# Side-chain replacements in a minibinder against orotate phosphoribosyltransferase

The site on this bacterial orotate phosphoribosyltransferase posed a problem of solvation. It consisted mostly of loops rich in threonines, arginines and acidic residues. Such groups interact well with water, so a binder that covers them must compensate for the water it displaces.

Target sequence: MLSNEDIKQILIKNQVLLDGHFLLTSGRHSRFYFEKFRVLQQPADAALFCRTIAEHLKGTDIDTVAGPTTGGIIIAFEVAREMGKKAIYAERTPDGRGFLRGMSLAKDEKVLVVDDVMTTGGSVLETIEAVKKAGAELKGVAVFIDRSAEKPDFGAPFFSLYHEKVETFDPENCPLCQQGIPLAKHGSSPKK

Starting binder, 84 residues: YKRVDELMKEVKKLLRLVDKADSPEELDKREKELEEFEKKFKELKRQLHEEGVFEEYEKEYEDIFEIYMEAKNMLRRKKRERRQ

All structures and outcomes were computed, not measured, with each effect inferred by comparing how predicted interfaces scored.

The starting design, which was the first lead, had three helices. Helix 1 lay against target S26 and R28, helix 2 reached target P94, and helix 3 ran past target T25, R92 and T120. Each variant was made from the current lead and compared with it.

## D19E and E70L

Binder D19 in helix 1 and E70 in helix 3 both formed salt bridges with target R28. D19 also sat near the like-charged target D170, and E70 hydrogen-bonded to target T168. The variant scored below the starting design and was dropped. It could not be placed reliably, so disturbed charge pairing with target R28 remained only a possible cause.

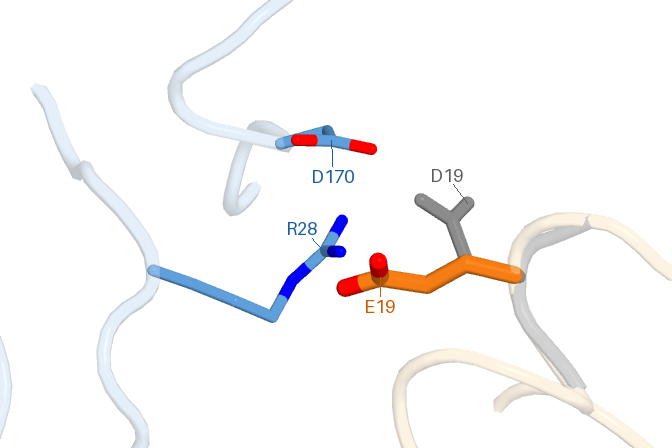
D19E laid onto the earlier pose near target R28 and D170, with the old side chain gray, the new one orange and target residues blue. The close-ups each come from a single predicted structure, whose polar contacts are dashed; some don't hold up in repeat predictions, and the text doesn't count them.

## L15F and D63L

Binder L15 in helix 1 rested on target R28, while D63 in helix 3 touched target T25 and hydrogen-bonded to target S188 and S189. Together the replacements were predicted to weaken binding. The pose was uncertain. Leucine cannot keep aspartate's hydrogen bonds, but the bulkier phenylalanine could also have been responsible.

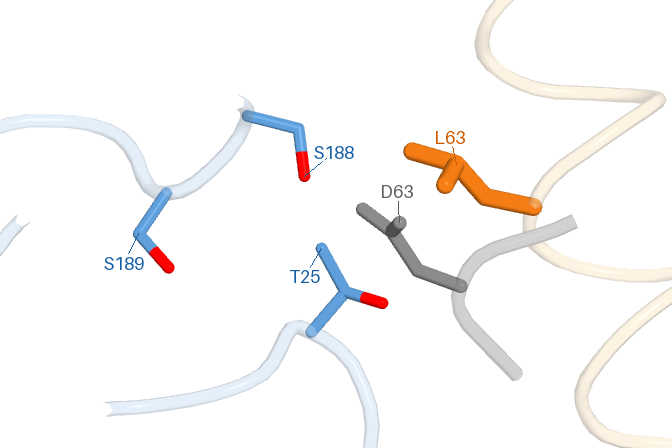
D63L beside target T25, S188 and S189.

## F65H and I67M

In helix 3, binder F65 had no steady partner and I67 lay against target S26. Predicted binding was reduced. No dependable arrangement emerged, so contacts could not explain the loss or assign it to either replacement.

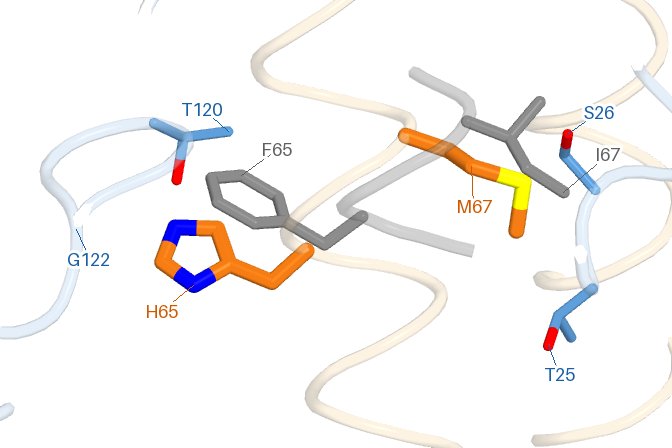
F65H and I67M with target T25, S26, T120 and G122.

## E70Y and M74L

Binder E70 linked target R28 and T168, and M74, a turn further along helix 3, grazed target R28. The modelled interaction got weaker, leaving the starting design as the current lead. Without a trustworthy pose, the effects of losing the charge and replacing the methionine could not be traced.

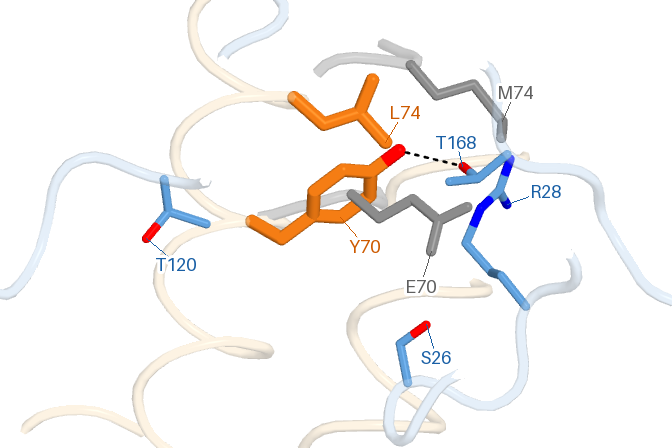
E70Y and M74L near target S26, R28, T120 and T168.

## K45L

Binder K45 in helix 2 made only glancing contact with target E126. Leucine was predicted to strengthen binding greatly, and this variant became the current lead.

L45 settled against target R92, T93 and P94, and binder E62 gained a salt bridge with target R97. Binder K59 lost its packing on target S189, and D63 its hydrogen bond to that serine. Leucine probably suited this loop because a proline ring, a threonine methyl and an arginine stem offer nonpolar surface, which it could cover without burying a charge of its own.

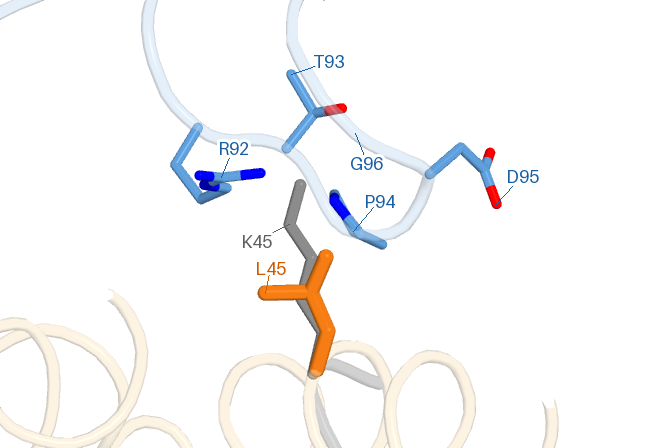
K45L with the old binder laid onto the new pose, beside target R92, T93, P94, D95 and G96.

## D19Q and M69Q

Binder D19 paired with target R28, and M69 in helix 3 covered target T120 and G122. This variant scored far below the current lead, and its position on the target was unresolved. It removed a bridging charge and made a nonpolar contact polar, either of which might have been costly.

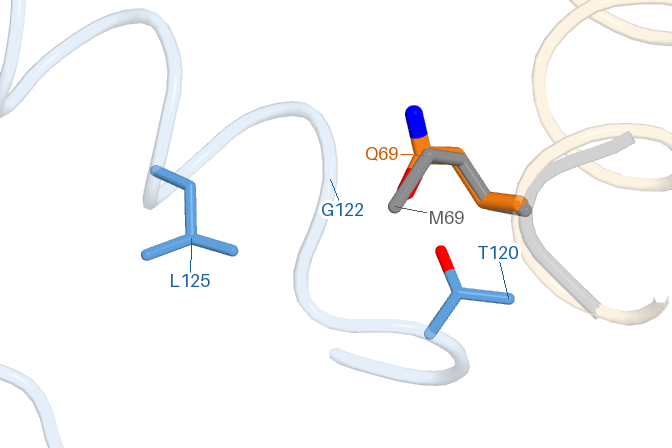
M69Q next to target T120, G122 and L125.

## I67Q

In the current lead, binder I67 sat against target T25 and S26. Glutamine was expected to reduce affinity. Q67 held no steady contact, and binder K12 and L15 lost their hold on target T25, S26 and R28, although binder E66 gained a hydrogen bond to target T119. The branched, nonpolar isoleucine may have helped seat this target loop against both helices.

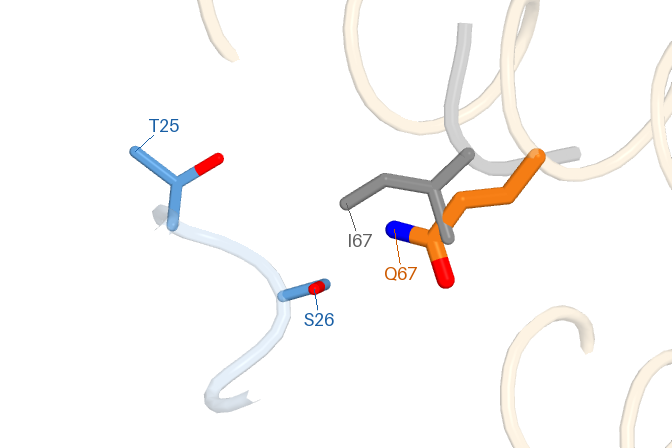
I67Q beside target T25 and S26.

## E70D

Binder E70 only skimmed target S26, R28, T120 and T168 in this lead's model. Shortening it left predicted binding essentially unchanged, and glutamate was retained. D70 brushed target T120 alone, suggesting that one marginal contact had been exchanged for another.

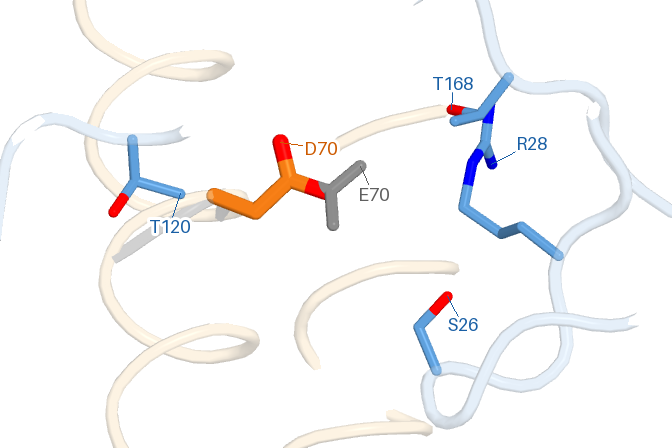
E70D among target S26, R28, T120 and T168.

## K12T

Binder K12 in helix 1 hydrogen-bonded to the backbone of target T25 and leaned on target S26. The variant scored about level with the current lead and was not adopted. T12 scarcely reached target S26. The lysine's hydrogen bond may have added little because water competed for it.

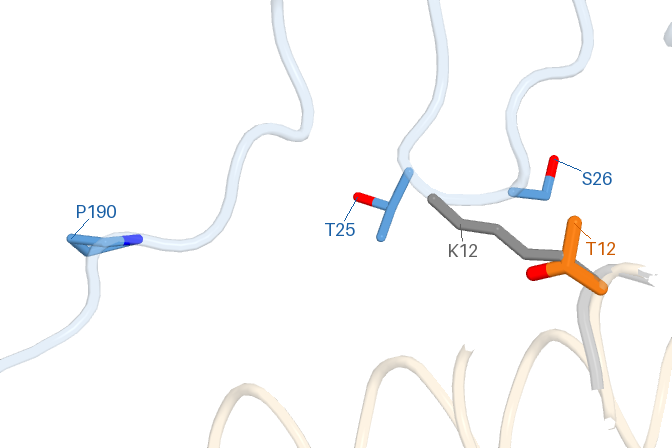
K12T with target T25, S26 and P190.

## Y1M and R46K

Binder Y1, at the chain's start, had no lasting target contact. R46 in helix 2 touched target P94 and formed a salt bridge with target D95. Predicted binding was improved, and both replacements entered the current lead.

K46 kept the proline contact without the salt bridge, while M1 found no steady partner. The bridge therefore seemed dispensable, but the contacts did not explain the gain, and neither replacement was tested alone.

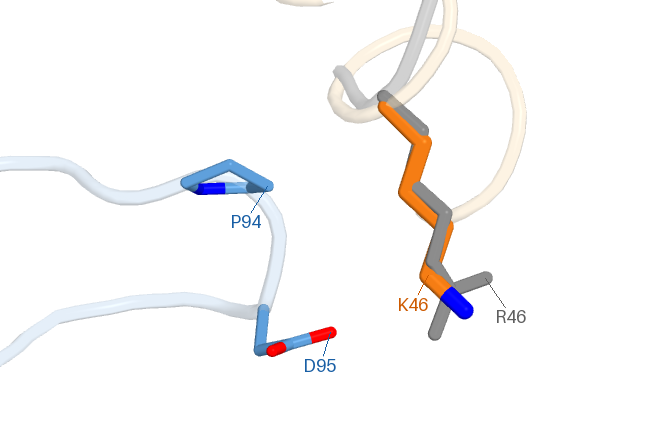
R46K next to target P94 and D95.

## F65N

Binder F65 now lay over target G122 and E126. With asparagine, the modelled interaction got weaker. N65 hydrogen-bonded to target E126, and binder H49 took over from L45 against target R92. The new hydrogen bond apparently could not make up for a broad ring covering the start of the target helix, where glycine allows a close approach.

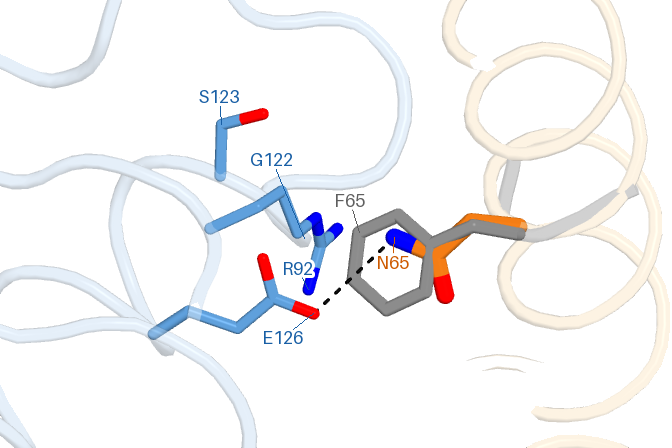
F65N near target R92, G122, S123 and E126.

## K12S and R77K

Binder K12 engaged target T25 and S26, and R77 in helix 3 touched target E150. The pair made no appreciable difference to predicted binding and was not kept. S12 made only faint contact, binder M8 came against target T25, and K77 still met target E150. Binder L45 lost contact with target R92. As with K12T, the long side chain at position 12 appeared optional.

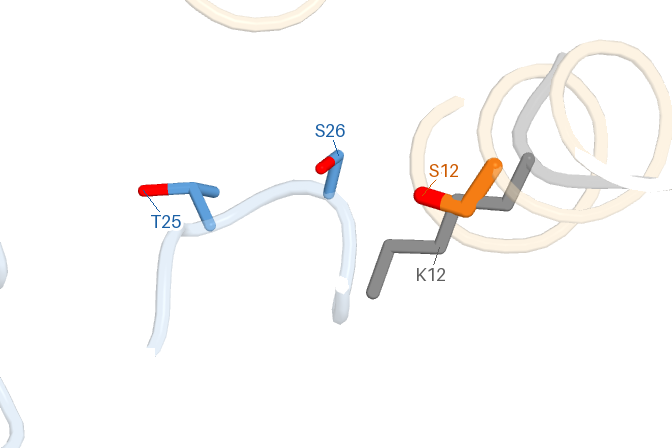
K12S beside target T25 and S26.

## K46E and I67Y

Binder K46 rested on target P94, and I67 on target T25 and S26. These replacements were expected to reduce affinity sharply.

The pose shifted, and E46 had no steady partner. Y67 touched and hydrogen-bonded to target T25, binder K12 slid from target S26 to T25, and binder L15 left target R28. Binder E66 gained a hydrogen bond to target T119. Tyrosine may have been too large for this loop, or glutamate may have been repelled by target D95.

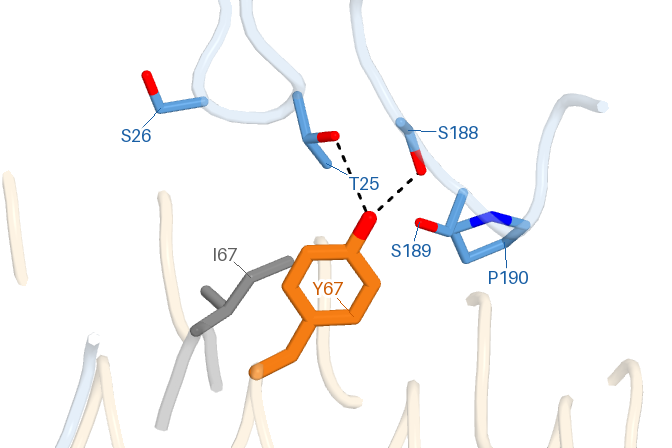
I67Y with target T25, S26, S188, S189 and P190.

## K42M

Binder K42 in helix 2 lay just within reach of target P94. The variant scored far below the current lead. M42 was equally peripheral, but binder L45 and H49 lost contact with target R92 and T93, respectively, while binder F65 and F54 picked those residues up. These modest rearrangements did not explain so large a loss.

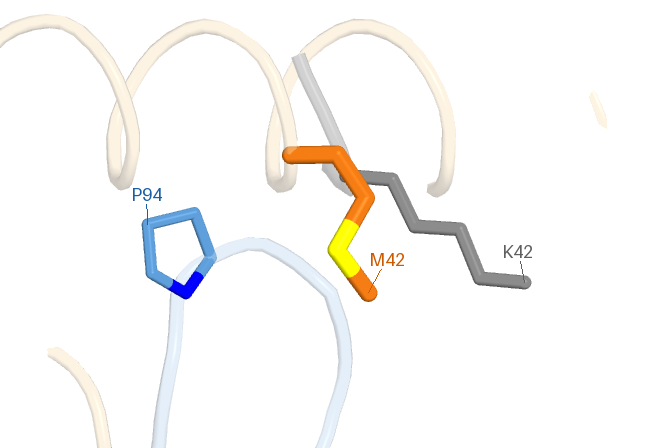
K42M near target P94.

## K2R and H49F

Binder K2 in helix 1 had no persistent target contact, while H49 in helix 2 met target T93 and P94. The pair was expected to enhance affinity, and the variant became the current lead.

F49 spanned target R92, T93 and P94, with binder L45 giving up its contact with that arginine. Binder R2 stayed unengaged. A less polar ring plausibly fitted the loop's hydrocarbon surfaces better, though its effect was not separated from that of K2R.

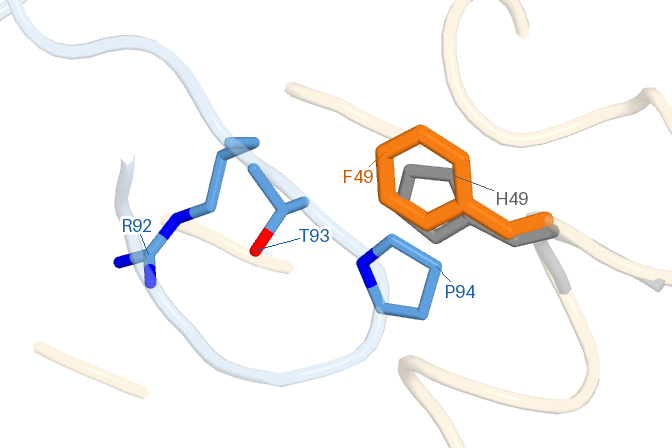
H49F beside target R92, T93 and P94.

## F65L and I67M

Binder F65 covered target G122 and E126, and I67 contacted target T25 and S26. Predicted binding was greatly reduced. L65 hardly reached target R92 and E126, and M67 retained only target S26. Both replacements were hydrophobic, which suggested that shape mattered at one or both positions.

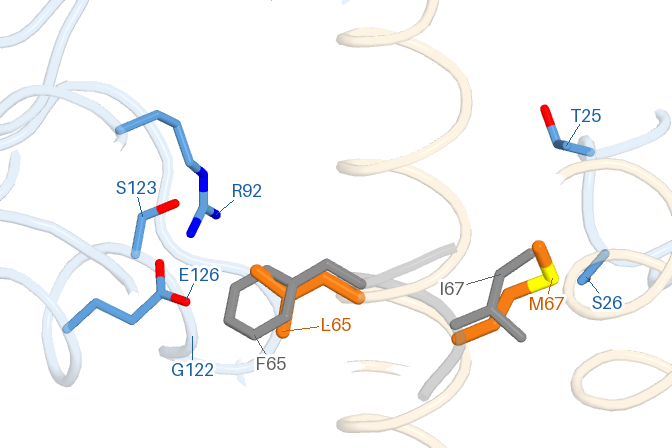
F65L and I67M with target T25, S26, R92, G122, S123 and E126.

## E70Y

In this lead, binder E70 formed a salt bridge with target R28 and a hydrogen bond to target T168. Tyrosine scored about the same and was not carried forward. Y70 preserved the hydrogen bond and took over from binder E66 against target T120, perhaps offsetting the lost charge pair. The earlier loss with E70Y and M74L might thus have reflected M74L or the different lead.

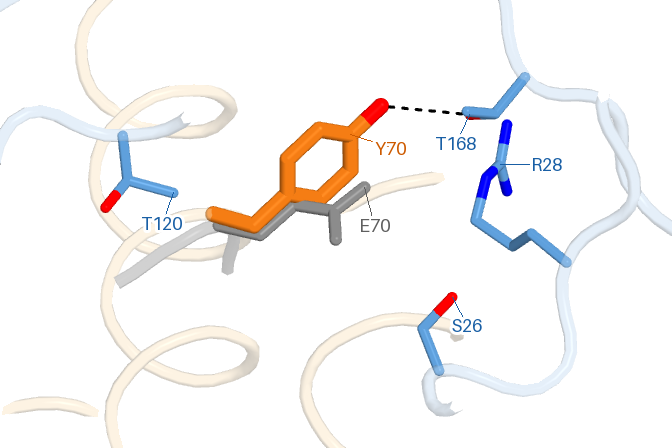
E70Y among target S26, R28, T120 and T168.

## K46F and E70T

Binder K46 lay against target P94, while E70 joined target R28 and T168. The replacements were predicted to weaken binding. F46 merely grazed target P94, and T70 target T120. Threonine may have lacked the reach of glutamate or tyrosine, but the short aspartate had been tolerated in an earlier lead, so K46F could also have caused the loss.

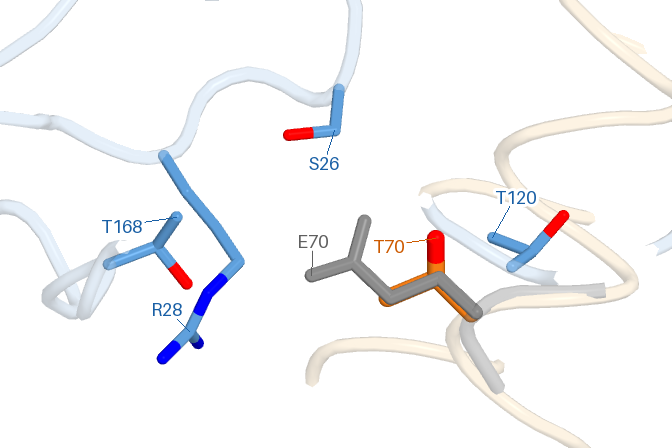
E70T near target S26, R28, T120 and T168.

## The design with Y1M, K2R, K45L, R46K and H49F

The best design overall was the lead established by K2R and H49F. It scored far above the starting design, and its interface was predicted with confidence.

Final sequence: MRRVDELMKEVKKLLRLVDKADSPEELDKREKELEEFEKKFKELLKQLFEEGVFEEYEKEYEDIFEIYMEAKNMLRRKKRERRQ

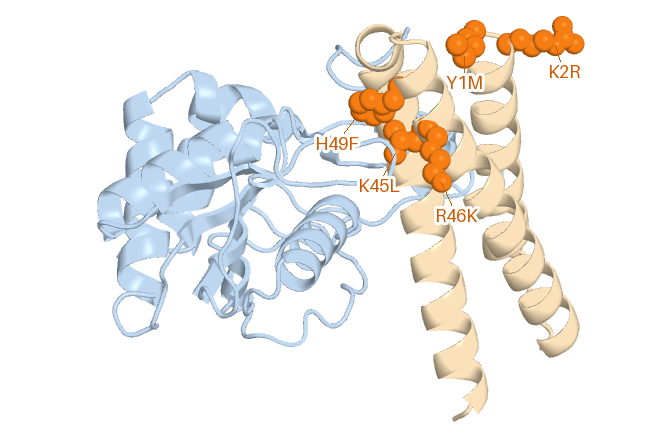
The whole final complex, with the target pale blue, the binder pale orange and side chains that differ from the start as orange spheres.

## What this target wants from a binder

The predictions favored nonpolar cover for the target loop from R92 to P94. Leucine at binder position 45 gave the only gain traced to a single replacement. F49 and K46 also lay on this loop, though each arrived with a second change. Binder F54 and Y61 flanked target R92, and E62 paired with target R92 and R97.

Along helix 3, the models favored an aromatic ring at position 65 over target G122 and E126, and isoleucine at 67 against target T25 and S26. Binder M69 on target T120 and G122, and L15 and D19 at target R28, seemed worth preserving, on the weaker evidence of paired replacements. Position 12 accepted small polar residues, 77 accepted lysine, and 70 accepted aspartate or tyrosine in the leads where each was tried alone.

The predictions argued against polar amides at positions 65 and 67, even when new hydrogen bonds formed, and against treating hydrophobic side chains there as interchangeable. They also favored keeping lysine over methionine at position 42, despite its slight contact with the target.